Designing a minibinder against a DUF4326 domain-containing protein

The target is a DUF4326 domain-containing protein, with this sequence: MKPDITVVNKHHKAVGEYIGRGSPLGNPIPINNEIGDTRTVVIAKYKVWLDQKIADEDPVVCNELNRLAHIVMQDKPLRLVCYCKPQACHGDVIRAVLLKALKDLK

The binder starts from this sequence: QLRVRFSSSSSEADIAAAVAIALAESGVSSEERRDFRELTRGISAEEFEREAREIFDEEEAEAVVRLFRLLRQ

The two are predicted to dock like this:
Amino acid sequence: MKPDITVVNKHHKAVGEYIGRGSPLGNPIPINNEIGDTRTVVIAKYKVWLDQKIADEDPVVCNELNRLAHIVMQDKPLRLVCYCKPQACHGDVIRAVLLKALKDLK
Amino acid sequence: QLRVRFSSSSSEADIAAAVAIALAESGVSSEERRDFRELTRGISAEEFEREAREIFDEEEAEAVVRLFRLLRQ
Repeated sequence: MKPDITVVNKHHKAVGEYIGRGSPLGNPIPINNEIGDTRTVVIAKYKVWLDQKIADEDPVVCNELNRLAHIVMQDKPLRLVCYCKPQACHGDVIRAVLLKALKDLK
Repeated sequence: QLRVRFSSSSSEADIAAAVAIALAESGVSSEERRDFRELTRGISAEEFEREAREIFDEEEAEAVVRLFRLLRQ
């Protein structure tokens, strides 16, 4: 059975789990800021940030990742709701992290 | 309550796979391609494919590997 995890834009009638600013997994790195970083750089920096939070066993980040993983483990669709789609965003990183963790559980 | 453990892999290939899947859904600008080439300079296609298959199913893994090769040309 294939995990059902999709990143969706909140403006597209999205019902799901919010991952934008103000949420535990919100991207602390400004995507549209004045530093001029491309999506490649911002997403890479987000991945490094997330990996560090996991390594530190940060309870805010890790509890939320666990909560999301359990939705998928119940064979429920998980919709990661953000404002950035169709542009690439941190939600794609969260999806990848969850997919890898669920494969490791098998 | 079962507690899921998450890998904190920081390998260059793992980071590159996360970026590649994010970029796969839209067009990639020249600046984004340049930065991707720099990000992945030390990563072989074989190494990237191995990491991508640990994360994604066969279909998605093949798609991101194709994107990796395209952006690295």

Nothing here was measured in an experiment: all structures and effects on binding are computational predictions.

What does E32W do in the binder's second helix? Predicted binding is weaker, so the starting design remains the current lead. Glu32 lies against target Thr38 and Arg39, forming a salt bridge with Arg39 and a backbone hydrogen bond with Thr40. Tryptophan only grazes Thr40, which suggests that a bulky, neutral ring suits this polar patch poorly.

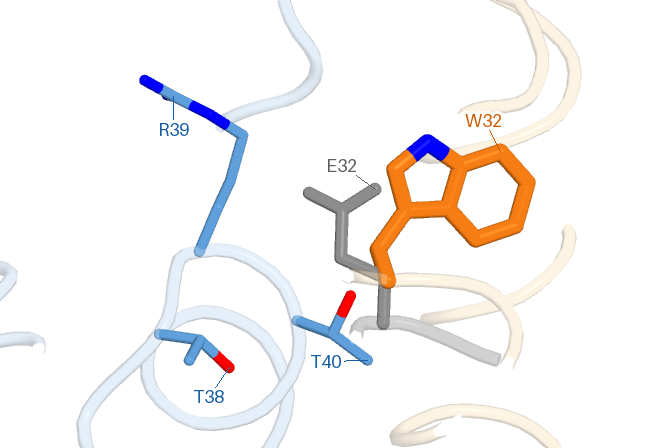
E32W beside target Thr38, Arg39 and Thr40, with the old side chain gray, the new one orange and target residues blue. These views use one predicted model apiece and draw its polar contacts as dashes; only those that persist from model to model count as bonds in the text.

How does V4Y+I15Y fare, with tyrosines in the opening loop and first helix? This variant is predicted to bind more weakly. Tyr4 reaches target His70 and Met73 but loses the backbone hydrogen bond to Asn66, while Tyr15 trades target Ala44 for Lys47. Binder Leu2 and Arg3 also lose their hydrogen bonds, so the added bulk may unseat the loop.

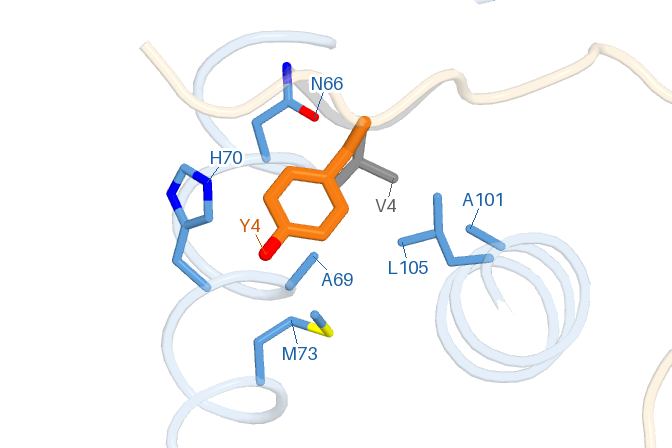
V4Y with target Asn66, Ala69, His70, Met73 and Leu105.

What if a first-helix leucine accompanies the tryptophan, in A22L+E32W? Predicted binding weakens. Ala22 rests against target Ile43 and Asp92, whereas leucine finds no lasting partner, and Trp32 again gives up the salt bridge to target Arg39. The whole binder shifts, making some new contacts but drawing its Ile15 and Val19 away from target Ala44.

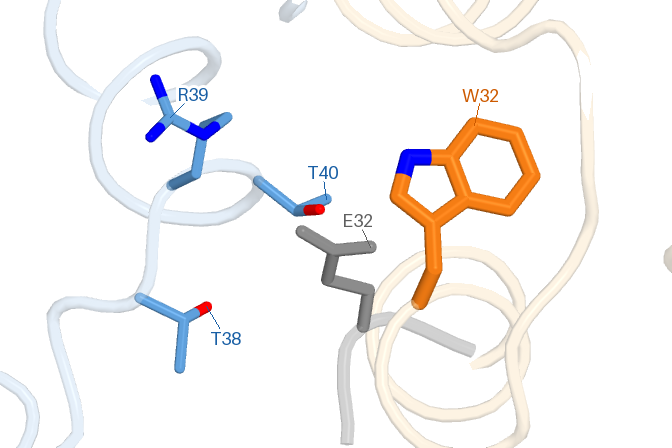
E32W with target Thr38, Arg39 and Thr40.

What comes of A18I, in the first helix? Predicted binding is stronger, and this variant becomes the current lead. Alanine touches only target Lys47; isoleucine keeps that contact and adds Val93 and Ala96. The larger side chain probably fills spare hydrophobic space, outweighing the contact lost between binder Ala22 and target Ile43.

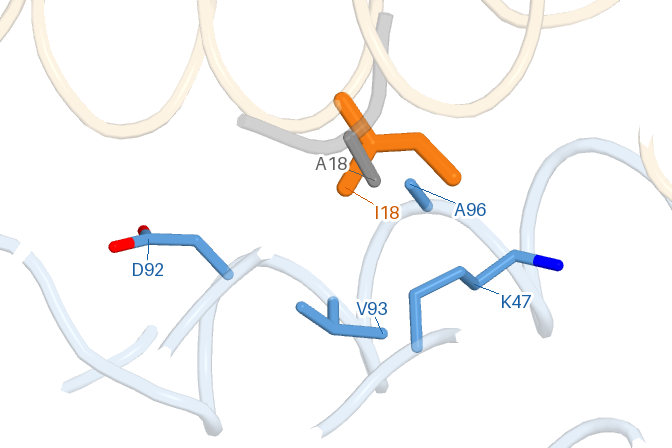
A18I among target Lys47, Asp92, Val93 and Ala96.

How does the binder respond to L39S+F56M, in the second helix and the loop after the third? The prediction is weaker binding. Position 39 is marginal with either residue, but Phe56 lies on target Ala96 and Leu99 and makes a backbone hydrogen bond to Lys103. Methionine merely brushes Lys103. Losing the ring's packing is a plausible cause, though salt bridges elsewhere also change and neither replacement is tested alone.

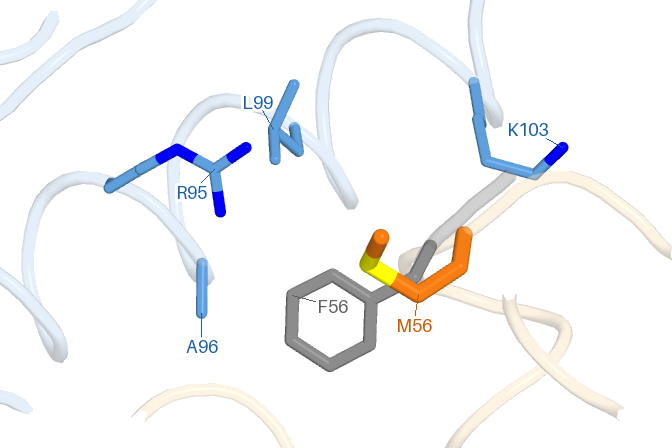
F56M near target Arg95, Ala96, Leu99 and Lys103.

What about S7R+E31S, in the opening loop and second helix? Predicted binding is about the same, and the current lead stays. Arg7, like serine, only skims target Asp51 and Ile54, adding a faint touch on Asp104. Ser31 gives up equally faint contacts with target Asn33 and Thr38. Both positions appear peripheral.

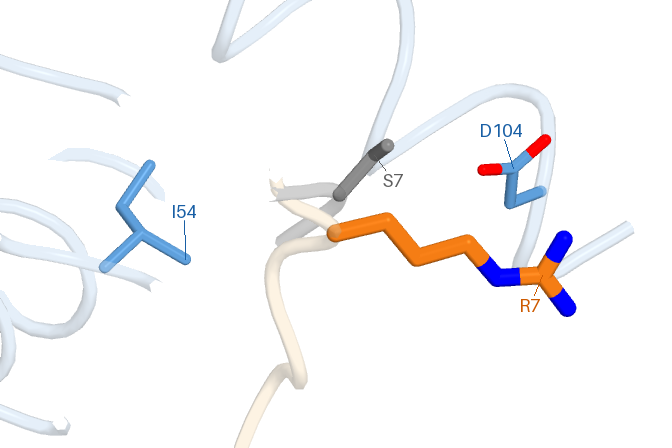
S7R with target Ile54 and Asp104.

What happens with E25L, at the end of the first helix? It weakens predicted binding. Glu25 forms a salt bridge with target Lys85 while sitting near the like-charged Asp92. Leucine removes both the attraction and the repulsion, and scarcely reaches target Pro86 and Asp92. This charged neighborhood seems a poor home for a hydrophobic side chain.

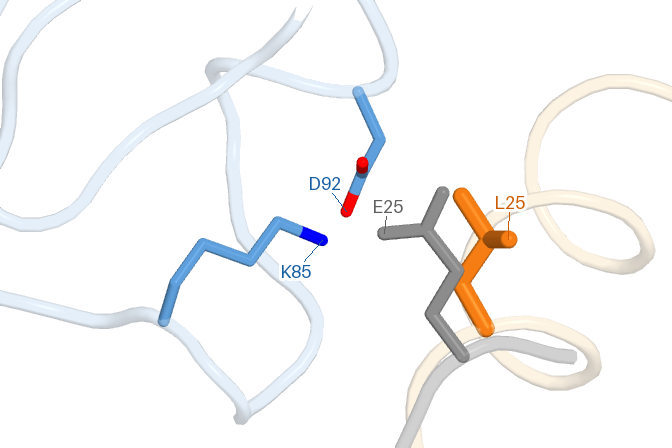
E25L beside target Lys85 and Asp92.

And if an opening-loop replacement joins it, as S10D+E25L? Predicted binding is far weaker. Leu25 again lacks the salt bridge, and Asp10 loses the hydrogen bonds that serine makes to target Lys47 and Asp51. Since E25L alone costs less, S10D appears to add to the damage, perhaps because Asp51 repels the new carboxylate.

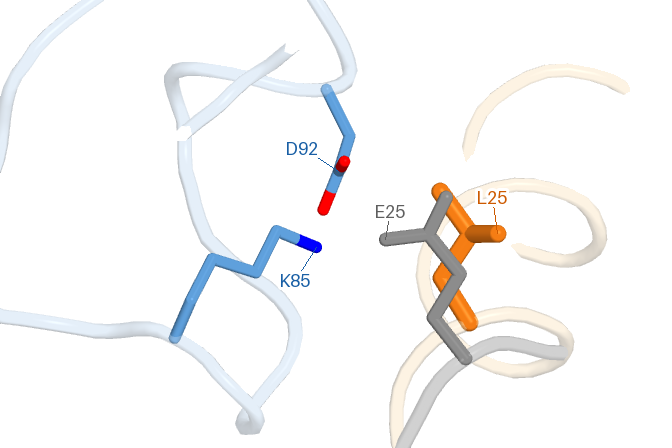
E25L with target Lys85 and Asp92.

Where does R3H+E54K, in the opening loop and third helix, leave the design? Predicted binding is essentially unchanged, and neither replacement is kept. His3 loses arginine's hydrogen bond to target Asn63 and most of its packing, while position 54 stays at the fringe of target Lys100 and Lys103 with either charge. The contacts do not explain why the loss costs so little.

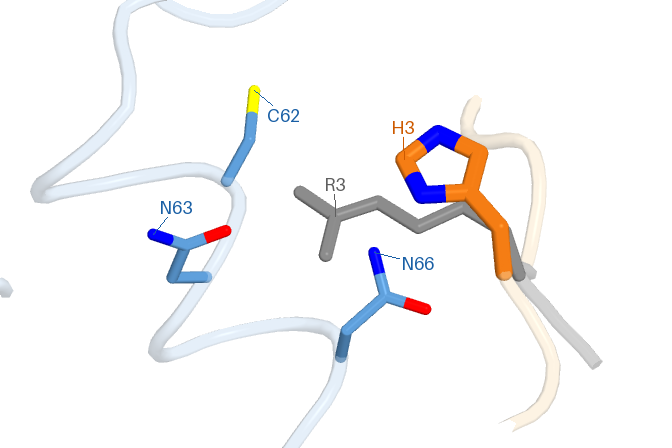
R3H near target Cys62, Asn63 and Asn66.

What does F6Y+D14E do in the opening loop and first helix? The pair gives stronger predicted binding and joins A18I in the current lead. Tyr6 stays among target Ile54, Leu65, Val97, Leu98 and Ala101, giving up contact with Asn66 but hydrogen bonding to the Leu65 backbone. Glu14, one carbon longer than aspartate, turns a slight touch on target Lys100 into packing and a salt bridge. Either replacement could account for the gain.

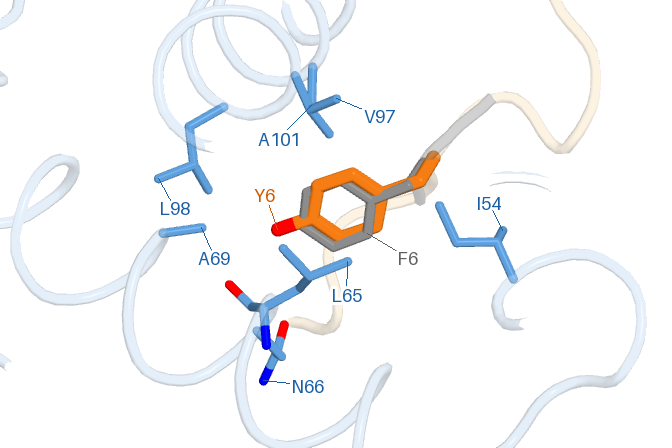
F6Y among target Ile54, Leu65, Asn66, Val97, Leu98 and Ala101.

How does the charge reversal E25K turn out? Predicted binding holds about level, so the current lead keeps Glu25. Lysine loses the salt bridge to target Lys85 and sits near the positive Arg95, while the binder's opening loop loses two backbone hydrogen bonds and gains a bond from Tyr6 to target Asn66. These contacts do not readily explain the tie, but set beside E25L, it suggests that polarity matters more here than one particular salt bridge.

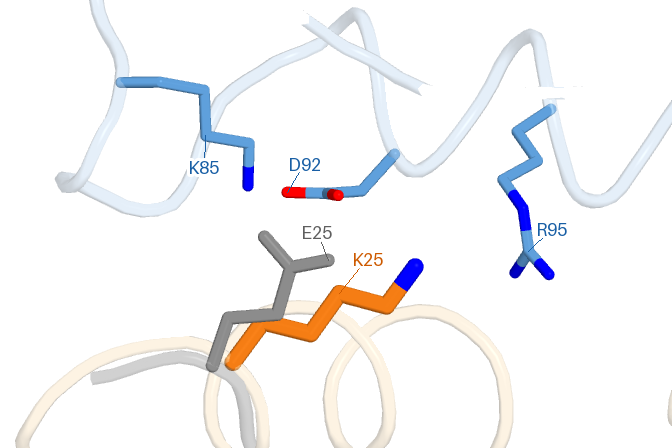
E25K with target Lys85, Asp92 and Arg95.

What follows from A22V+F56L, which enlarges one side chain and shrinks another? Binding is predicted to be weaker. Val22 keeps target Asp92 and adds Ile43, Ala88 and a backbone hydrogen bond to Arg39. Leu56 retains the backbone bond to target Lys103 but leaves Ala96 and Leu99. As with methionine, the missing ring may be responsible, although a cost from Val22 cannot be excluded.

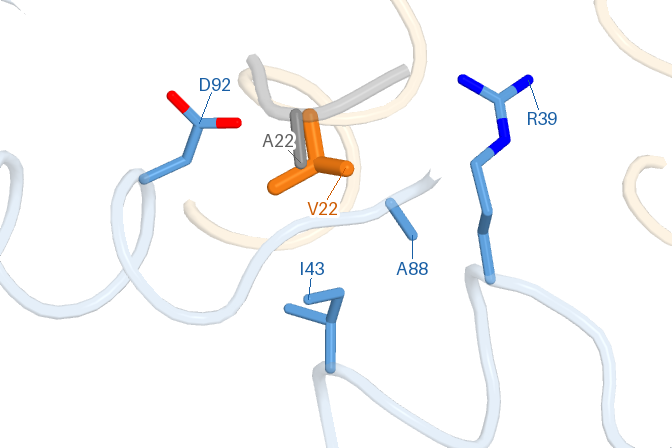
A22V among target Arg39, Ile43, Ala88 and Asp92.

What is the effect of Y6F+S9D, both in the opening loop? Predicted binding strengthens, making this the current lead, with Glu14 and Ile18 retained. Phe6 gives up the hydrogen bond to target Leu65 and regains Asn66, so the tyrosine hydroxyl seems dispensable. Asp9 has no stable contact where serine grazed target Asp51, but binder Ser8 now settles against that residue. The loop may be better seated, though neither replacement can be credited alone.

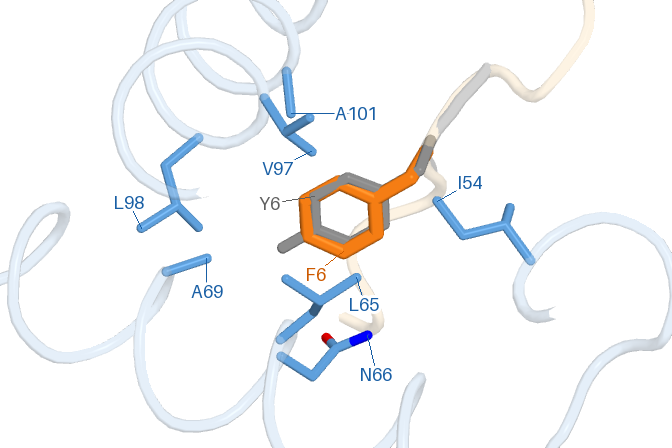
Y6F among target Ile54, Leu65, Asn66, Val97, Leu98 and Ala101.

How does E31W fare in the second helix? There is little change in predicted binding, and the variant is set aside. Glu31 leans on target Thr38, which tryptophan only brushes, while binder Ser26 picks up target Ala88. Position 31 again looks tolerant.

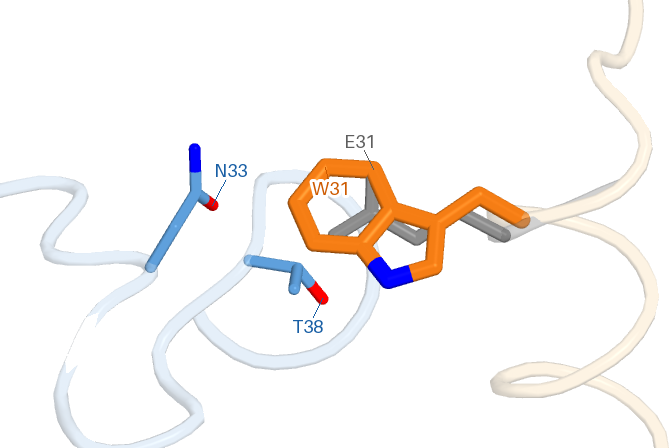
E31W near target Asn33 and Thr38.

What do two helical leucines, I18L+E32L, bring? Much weaker predicted binding results. Leu18 keeps target Lys47 and Ala96 but misses Val93, and binder Glu14 loses its salt bridge to target Lys100. Glu32 only lightly touches target Arg39 and Thr40 in the current lead, and leucine keeps just the touch on Thr40. Isoleucine's branching may fit better at position 18, but removing the charge at 32 could also contribute.

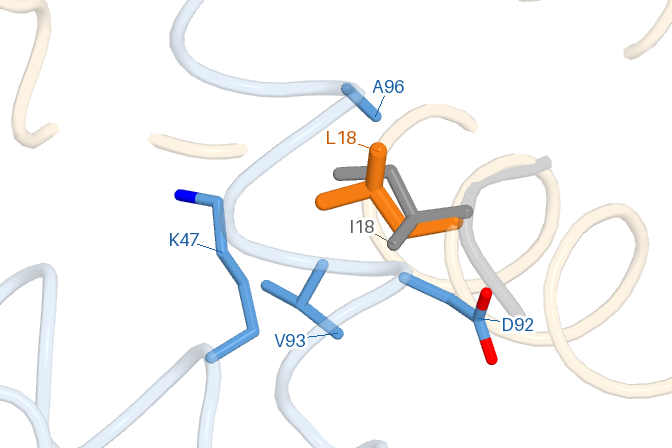
I18L with target Lys47, Asp92, Val93 and Ala96.

What happens when V19P places proline in the first helix? Predicted binding is weaker. Valine sits on target Ala44, whereas proline contacts Thr40 and Ile43, and binder Ala22 parts from target Asp92. Proline lacks the backbone amide hydrogen that a helix uses, so distortion may compound the loss of Ala44.

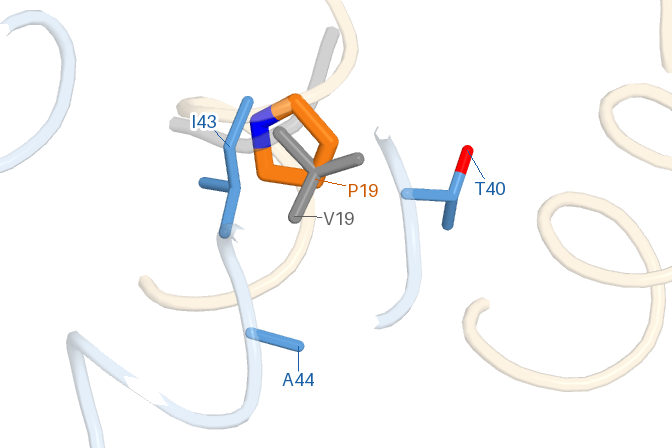
V19P beside target Thr40, Ile43 and Ala44.

What about a polar residue there, with V19N? This variant also has weaker predicted binding. Asparagine likewise trades target Ala44 for Thr40 and Ile43, and binder Glu14 loses its packing against target Lys100. Two very different replacements thus suggest that valine's compact, nonpolar fit on Ala44 matters.

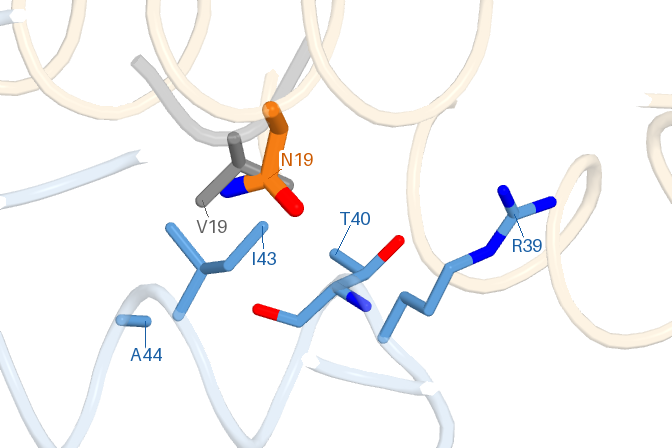
V19N with target Arg39, Thr40, Ile43 and Ala44.

The best design overall carries S9D+D14E+A18I, and its predicted binding is far stronger than that of the starting design, with a confidently modelled interface. Its sequence is: QLRVRFSSDSSEAEIAAIVAIALAESGVSSEERRDFRELTRGISAEEFEREAREIFDEEEAEAVVRLFRLLRQ

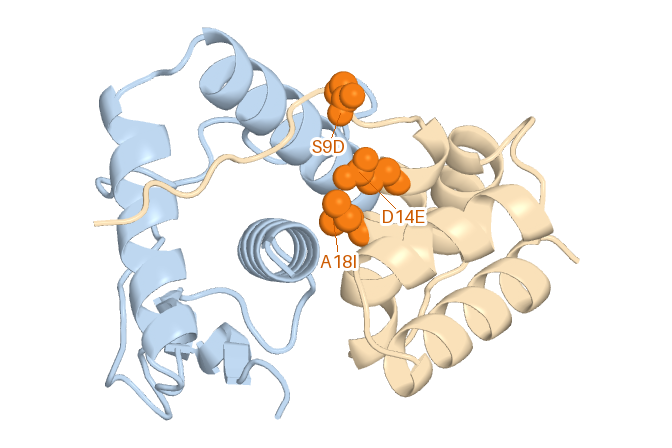
The final complex, with the target pale blue, the binder pale orange and side chains that differ from the start as orange spheres.

Against this target, the predictions favor well-fitted hydrophobic side chains: binder Phe6 in the pocket around target Ile54, Leu65 and Val97, Ile18 against target Val93 and Ala96, Val19 on target Ala44, and Phe56 over target Ala96 and Leu99. The evidence is most direct for Ile18 and Val19, where single replacements isolate the effect.

Around these, the predictions favor an opening loop that hydrogen bonds to target Asn66 and His70, a small hydroxyl at binder position 10 for target Lys47 and Asp51, a glutamate at 14 that reaches target Lys100, and a charged residue at 25. They discourage leucine at 25, tryptophan at 32, aspartate at 10, and proline or asparagine at 19. Paired replacements also caution, less firmly, against extra bulk at binder positions 4, 15 and 22, leucine at 18, and removing the ring at 56.